Mutating a minibinder against bacterial cysteine dioxygenase type I

Target, cysteine dioxygenase type I: MTDITVRACAQAIVDAVERFGDDRNGLTAALRVPLGALARRDDLRDLGVPRQGNNVAFSSYLYFDGELSILLFEIPHDRAVPPHDHGVWEGFCVYRGKVRHSVYRRADDGTVDGFAELETVEESDMGPGDLSIVTPPADIHGFQALEEGSLGITVVNGVYKPERLYYQPEAKTYVVKTPNNPR

Starting binder: MDVDKLSDKEILELYNKYLKKLSEYDFESGDWDEEALKEWKEFQEVAKAYKRIYLRRDDKDDN

Modelled complex:
């Protein structure tokens, strides 16, 4: 019995994206097995290439090919990551610990700059192996670790949009971030 | 760079080298300098070739 490799997991994800496209239910079902198997490995922290990030204590690339990213990262316990979007679908799988994860969509009509109302689509306390797929129009998510040392596997397919929105739901506002990095 | 003239081993080595080097830049800040952006373009060319090599393997496991 051998663990799934990162290569086999990446191939399965590429195949699922080709087959299902925007079919969220089909994509989720297809990704559960390879990501669940990947999450059962005990060595992912040692496999990736560490990367820098101001918002997380640990982050690494498990796989990147210019289009598909599979990332491992420590999820903040001391603060919530606010609701934000990427413009592309994202798979979120808990590797270790416990994470409160919320998925939203816009409830306003998008005609007033700086204003947004969010509707909660899903909220759950996720443990190891649990998977949630966020995809437009419900591609807004936020999260916070419920335990220190919680780790997530993030799968992103495509190039993040250059203007990313970060939401403040209580105030019904958002801010735009426009990084010049290619991600 | 002419990735068509590189061996599979050379492509894999370049990919890992670029990925490691570019991982030193802060993805969250968004203010990459000109050198990082130039290297990212070169990395994208290598990454296309890498994907074809890495995912084409039928029976081999590289973690």
């Amino acid at each position: 019995m051998t663990d799934i490799t990162v290569r086999a997991c990446a191939q399965a994800i590429v195949d699922a994206v080709e087959r299902f496209g925007d079919d969220r239910n089909g994509l989720t079902a297809a990704l559960r097995v390879p990501l669940g198997a990947l999450a059962r490995r005990d060595d992912l922290r040692d496999l990736g290439v560490p990367r820098q990030g101001n918002n997380v204590a640990f982050s690494s690339y498990l796989y990147f090919d210019g289009e598909l990213s599979i990332l491992l990262f420590e999820i903040p316990h001391d603060r919530a990551v606010p609701p934000h979007d990427h413009g592309v679908w994202e798979g979120f799988c808990v590797y270790r610990g416990k994470v409160r994860h919320s998925v939203y969509r816009r409830a306003d009509d998008g005609t007033v700059d700086g204003f947004a109302e969010l509707e909660t689509v899903e909220e759950s306390d996720m443990g190891p192996g649990d998977l949630s797929i966020v995809t437009p129009p419900a591609d807004i998510h936020g999260f916070q670790a419920l335990e220190e040392g919680s780790l997530g596997i993030t799968v992103v397919n495509g190039v993040y949009k250059p203007e990313r929105l970060y939401y403040q739901p209580e105030a019904k506002t958002y801010v735009v971030k426009t990084p010049n990095n290619p991600r | 760079m002419d990735v068509d003239k590189l061996s599979d081993k050379e492509i894999l080595e370049l990919y890992n080298k670029y990925l490691k080097k570019l991982s030193e830049y802060d993805f969250e800040s968004g203010d990459w300098d000109e050198e990082a952006l130039k290297e990212w373009k070169e990395f994208q060319e290598v990454a296309k070739a890498y994907k074809r090599i890495y995912l084409r393997r039928d029976d081999k496991d590289d973690n």

Every structure and binding effect described here is a computational prediction, not a measurement.

1. Q: Y50W/L55F alters the binder's second helix, where Y50 grazes target Y63 and F64, and L55 rests on target Q11. Is this variant predicted to improve on the starting binder? A: Yes, and it becomes the running best. W50 lies against target Y63 and D65, while F55 reaches target R7, A10, Q11, V14 and Y63. The larger rings probably cover this surface more fully, though neither mutation is tested alone.

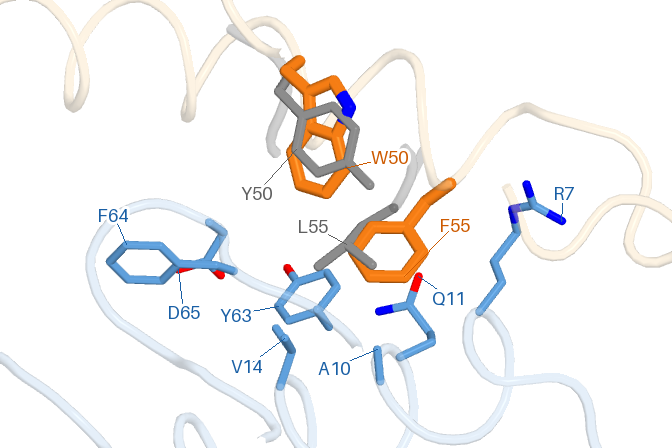
Y50W/L55F beside target R7, Q11, Y63 and D65, with old side chains gray, new ones orange and target residues blue. Here and below, any dashes link polar atoms that lie close in one sampled model; the text counts only contacts that most of the models share.

2. Q: Binder F27 and E28 skim target Y61 and R164, respectively, and binder F55 spans target R7, A10, Q11, V14 and Y63. Does F27V/E28V/F55L reduce predicted affinity? A: No, it leaves it about as is, and the running best stands. V27 has no stable partner, V28 brushes target P179, and L55 keeps only target Q11. The ring's extra contacts seem dispensable here, hinting that W50 contributes to the earlier gain.

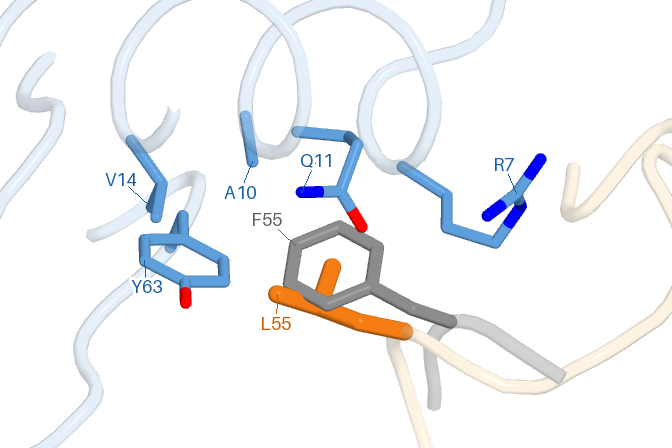
F55L beside target R7, A10, Q11, V14 and Y63.

3. Q: F27L/E28M/F43L replaces the same two lightly engaged loop residues, plus binder F43, which sits against target F64 and G66. Is it a predicted upgrade over the running best? A: No, it's a sideways move and is not kept. L27 meets target G53, while M28 and L43 make no lasting contact. New packing of binder S23 on target R51 and binder W50 on target F64 may offset the loss.

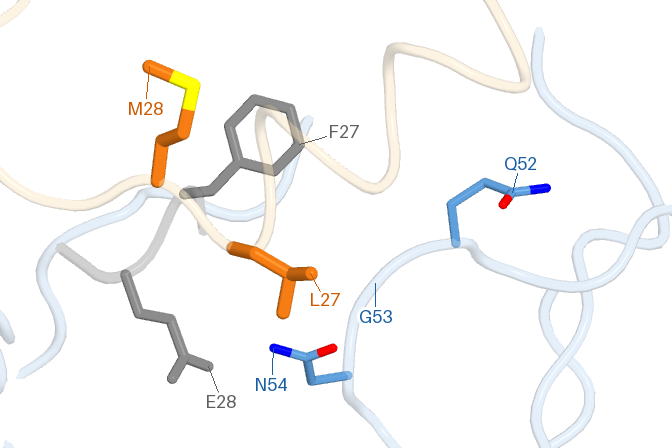
F27L/E28M near target Q52, G53 and N54, with the old binder laid onto the new pose.

4. Q: Binder Y15 hydrogen-bonds to the backbone of target F64, and binder F27 just reaches target Y61. Is predicted binding gained or reduced with Y15L/F27R? A: Greatly reduced, and the variant is dropped. It cannot be placed reliably on the target, so its contacts are unknown. Leucine cannot make the tyrosine's hydrogen bond, and arginine may be repelled by target R51; either could contribute.

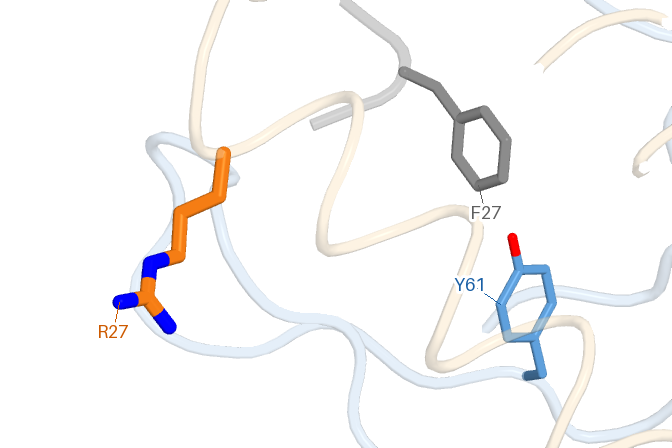
F27R near target Y61, with the variant laid onto the earlier design's pose.

5. Q: Binder A47 touches target D65, and binder Y54 lies against target R7 and Y63, hydrogen-bonding with R7. Binder D62 contacts target T5 and V6 and forms a salt bridge with target R41. Would A47N/Y54Q/D62H strengthen the modelled grip? A: No, it weakens it sharply and is discarded. No dependable bound arrangement emerges. Losing the Y54 ring is a plausible cause, but its effect cannot be separated from the other two mutations.

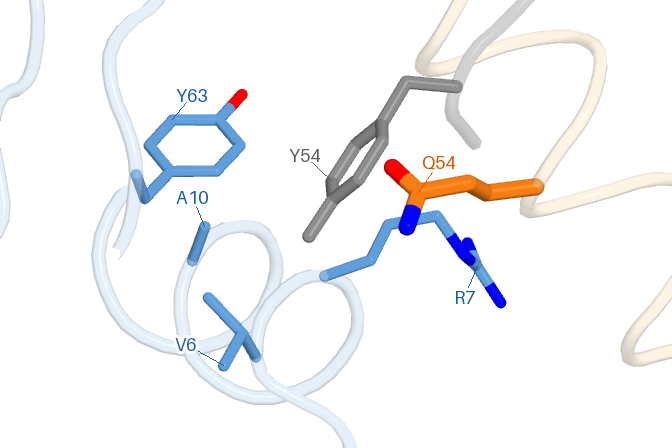
Y54Q beside target V6, R7, A10 and Y63.

6. Q: E28D/Y54F/F55Y shortens a binder residue that grazes target R164 and alters both rings lying on target R7 and Y63. Is this variant a predicted improvement over the running best? A: No, it's a large step backward, with no trustworthy pose, and is set aside. F54 lacks the hydroxyl that bonds to the backbone of target R7, while Y55 adds one near the nonpolar target A10 and V14. Either change may be costly.

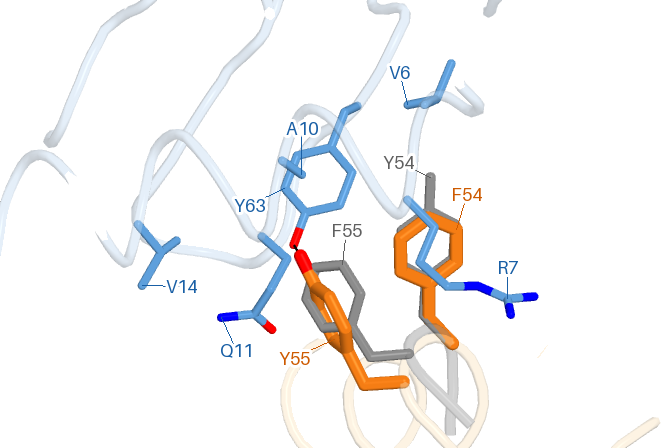
Y54F/F55Y among target R7, A10, Q11, V14 and Y63.

7. Q: Binder Y15 bonds to the target F64 backbone, binder F27 skims target Y61, and binder F55 covers the target helix around Q11. Does Y15F/F27L/F55N reduce computed affinity? A: Yes, severely, and the variant is rejected with its placement unresolved. F27L is tolerated in variant 3, so suspicion falls on the missing hydroxyl at binder position 15 or the small, polar N55 facing a partly nonpolar patch.

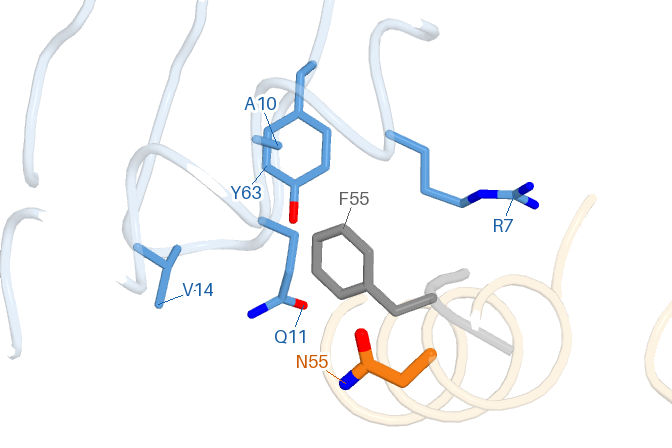
F55N beside target R7, A10, Q11, V14 and Y63.

8. Q: R57, in the binder's tail, sits close to target R7, another positive charge. Is R57W a predicted upgrade for binding? A: No, it's a sideways move, so R57 stays. W57 removes the like-charge pairing and hydrogen-bonds to target R7 through its backbone. The repulsion probably costs little, perhaps because water screens the charges.

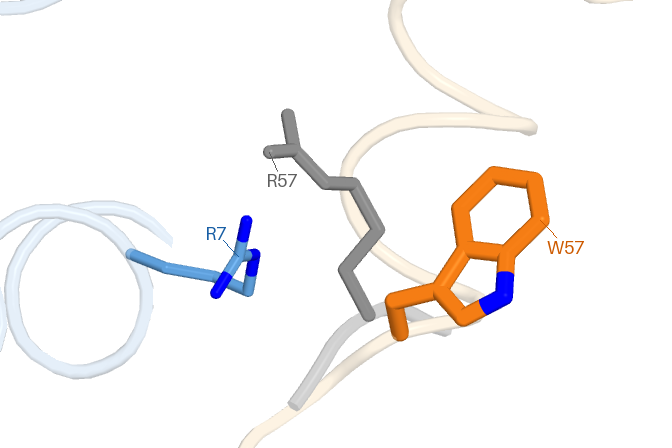
R57W beside target R7.

9. Q: In the binder's first helix, L19 nestles against target V49, Y61 and F64, and S23 shares a backbone hydrogen bond with target Q52. Binder A47 touches target D65. Is predicted binding gained or reduced with L19V/S23G/A47Q? A: Reduced, so the running best holds. G23 keeps the backbone bond and Q47 adds a bond to the target D65 backbone, but V19 reaches only target V49. Thinner hydrophobic packing is a likely reason, and glycine may also loosen the helix.

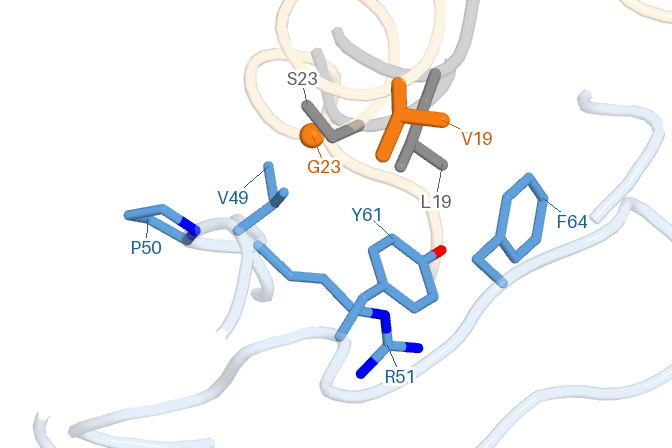
L19V/S23G near target V49, P50, R51, Y61 and F64.

10. Q: Y15R/D62S replaces the binder tyrosine bonded to the target F64 backbone and the aspartate engaging target T5, V6 and R41. Would it strengthen the predicted grip? A: No, binding stays roughly where it was, and neither mutation is kept. R15 preserves the bond to target F64, and S62 bonds to target R7 instead of the old partners. Alongside variants 4 and 7, this suggests that a hydrogen-bond donor matters more than a ring at binder position 15.

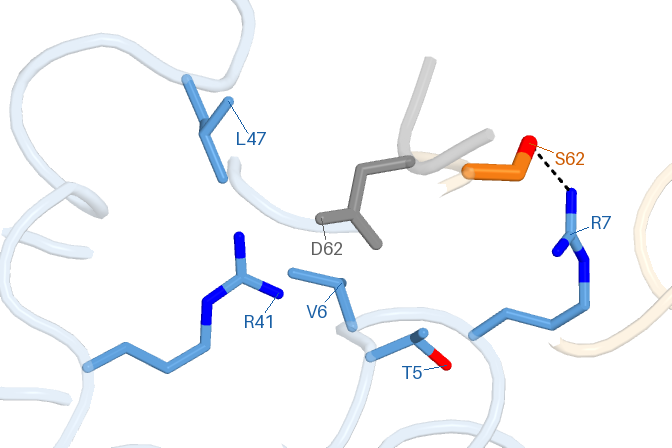
D62S near target T5, V6, R7, R41 and L47.

11. Q: Binder F55 bridges target Y63 and the helix around Q11, while the backbone of binder D61 bonds to target R7. Is F55L/D61Y a predicted improvement over the running best? A: No, it's on par and is not adopted. L55 again touches only target Q11, and Y61 finds no steady partner. As in variant 2, leucine appears adequate when binder W50 is present.

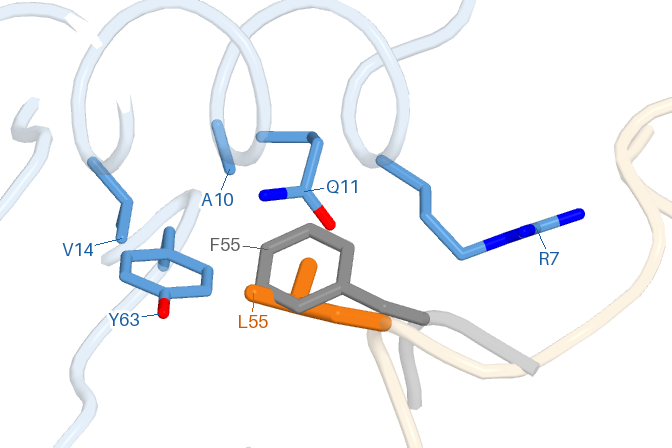
F55L facing target R7, A10, Q11, V14 and Y63.

12. Q: In the loop between the binder's helices, E28 and S29 make only glancing contact with target R164 and P179, respectively. Does E28V/S29E reduce expected affinity? A: No, it leaves it much the same, and the running best is unchanged. V28 shares a backbone bond with target T178 and leans on target N180, while E29 brushes target V175, V176 and K177. These contacts may be too peripheral to matter.

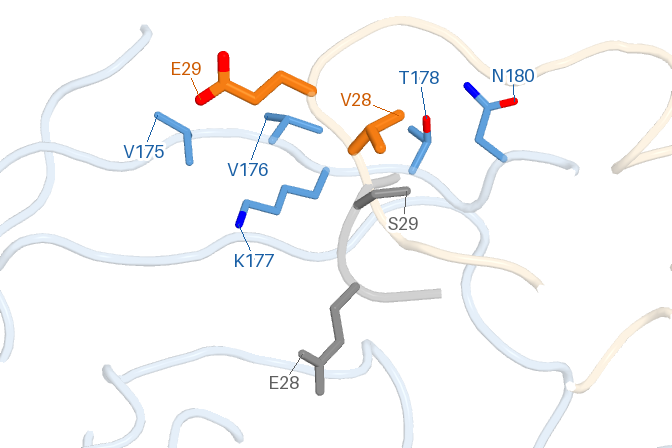
E28V/S29E near target K177, T178 and N180, with the old binder laid onto the new pose.

13. Q: F55V/D59N changes the binder ring covering target R7, A10, Q11, V14 and Y63, and a tail residue that grazes target T5 and R7. Is it a predicted upgrade? A: No, it's a steep downgrade that leaves no credible bound pose, and it is dropped. Since D59 touches so little, V55 is the likelier cause. Valine is shorter than the tolerated leucine and less suited to a helix.

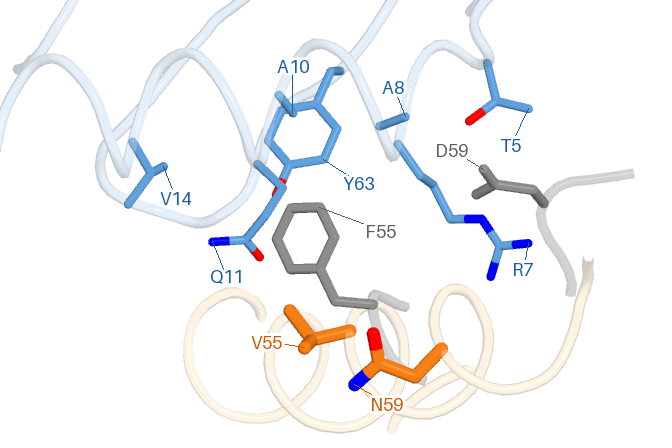
F55V/D59N near target T5, R7, Q11, V14 and Y63.

14. Q: Binder S29 skims target P179, and binder D62 engages target T5, V6 and R41. Is modelled binding gained or reduced with S29L/D62E? A: Neither; it's essentially unchanged, and the variant is not carried forward. L29 has no consistent contact, and E62 hydrogen-bonds to target T5. As in variant 10, the salt bridge to target R41 seems expendable.

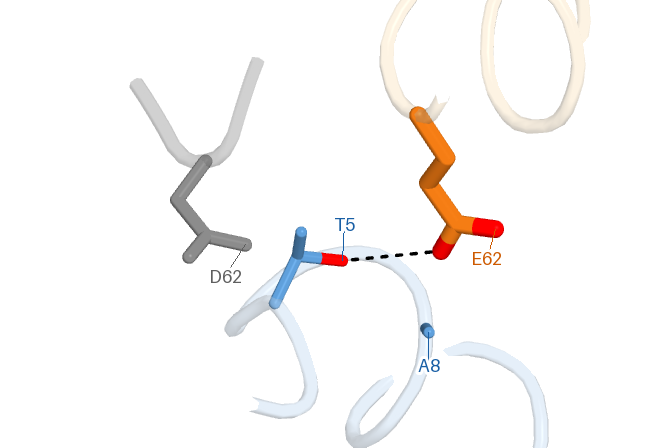
D62E near target T5 and A8, with the old binder laid onto the new pose.

15. Q: Q44, in the binder's second helix, hydrogen-bonds to the backbone of target G66. Would Q44K strengthen the computed grip? A: Yes, it strengthens it, and K44 joins the running best. The lysine lies along target G66 and forms a salt bridge with target E67. This lone mutation earns the credit, probably through charge pairing, although the binder's central loop also gains contacts with target R51, N55 and N180.

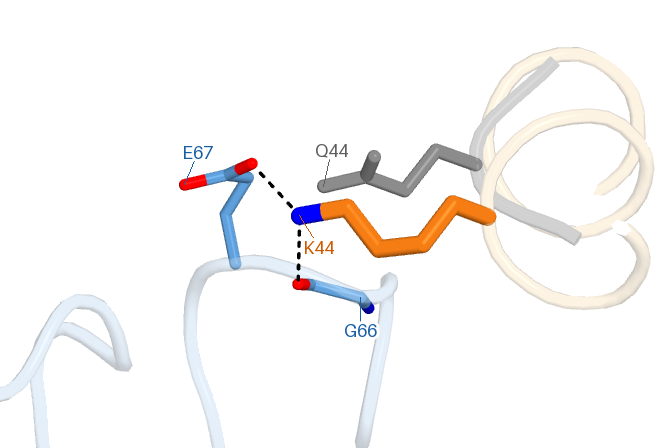
Q44K beside target G66 and E67.

16. Q: Binder W32 bonds through its backbone to target N180 and rests on target N181 and P182, while binder D62 still engages target T5, V6 and R41. Is W32Q/D62E a predicted improvement over the running best? A: No, it's on par and is not retained. Q32 only brushes target N180, E62 settles against target R7, and binder F27 and G30 lose contacts too. The contacts do not explain why these losses cost so little.

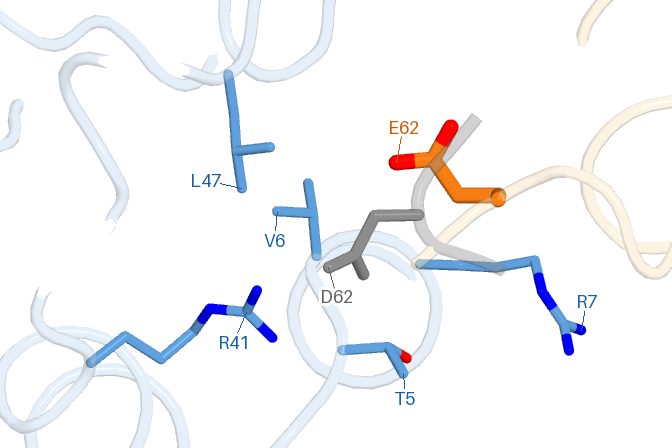
D62E near target T5, V6, R7, R41 and L47.

17. Q: Binder S29 now grazes target N54, binder W40 sits on target F64 and P182, and binder D62 contacts target T5, V6 and R41. Does S29E/W40L/D62E reduce predicted affinity? A: No, it raises it, and all three mutations enter the running best. E29 forms a salt bridge with target K177 and contacts target N55 and N180. L40 fits against target F64 and V159, E62 scarcely reaches the target, and binder E28 gains a salt bridge with target R51. The new charge pairs may drive the gain. Since S29E and D62E both appear in earlier neutral variants, the smaller L40 may let the loop settle differently, but no variant isolates it.

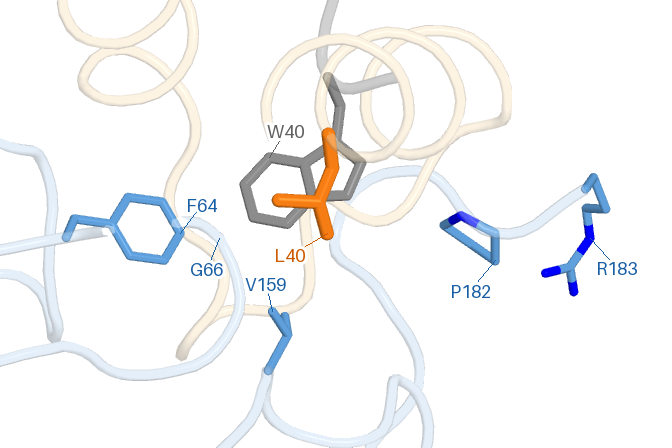
W40L among target F64, G66, V159, P182 and R183.

18. Q: D26, in the binder's central loop, lies against target Q52 and G53 and hydrogen-bonds to the target N54 backbone. Is D26Y a predicted upgrade for binding? A: No, it's a downgrade, so D26 stays. Y26 touches all three target residues but loses the hydrogen bond. This target loop apparently suits a compact hydrogen-bond acceptor better than a bulky ring.

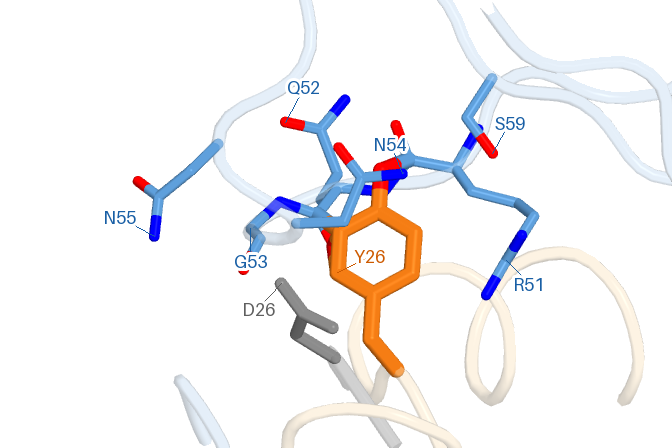
D26Y beside target Q52, G53 and N54.

The overall best is variant 17, which carries S29E/W40L/Q44K/Y50W/L55F/D62E and is predicted to bind far better than the starting design.

Final binder: MDVDKLSDKEILELYNKYLKKLSEYDFEEGDWDEEALKELKEFKEVAKAWKRIYFRRDDKDEN

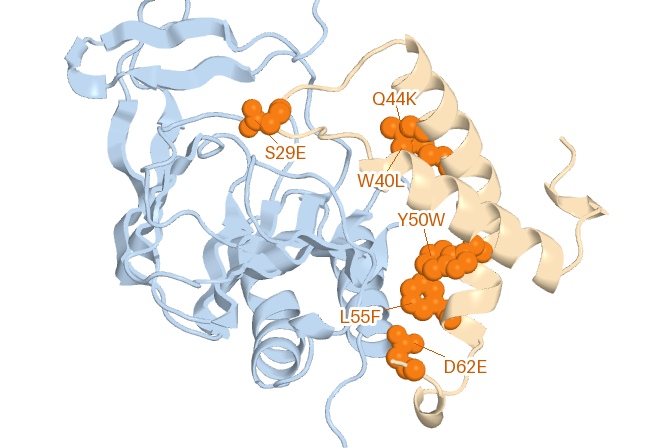
The final complex, with the target pale blue, the binder pale orange and side chains that differ from the start as orange spheres.

Against this target, the predictions favor a second helix that lays large side chains over target Y63 and the helix from R7 to V14. That means binder W50, Y54 and either phenylalanine or leucine at 55. Along the same binder helix, L40 meets target F64 and V159, while K44 and K51 pair with the target's acidic E67 and D65. Of these, only K44 has its benefit shown in isolation.

On the binder's first helix, the predictions favor a hydrogen-bond donor at 15, tyrosine or arginine, for the target F64 backbone, and leucine's reach at 19. In the central loop they favor acidic residues: D26 for the target N54 backbone, and E28 and E29 for target R51 and K177, although the latter two positions tolerate substitution in earlier designs. Binder positions 27, 32, 43, 57, 61 and 62 each accept at least one replacement with little predicted effect.

The predictions argue against tyrosine at binder position 26. More tentatively, because the mutations come in groups, they also argue against removing the donor at 15, shrinking L19 and S23, replacing Y54, or putting valine, asparagine or tyrosine at 55.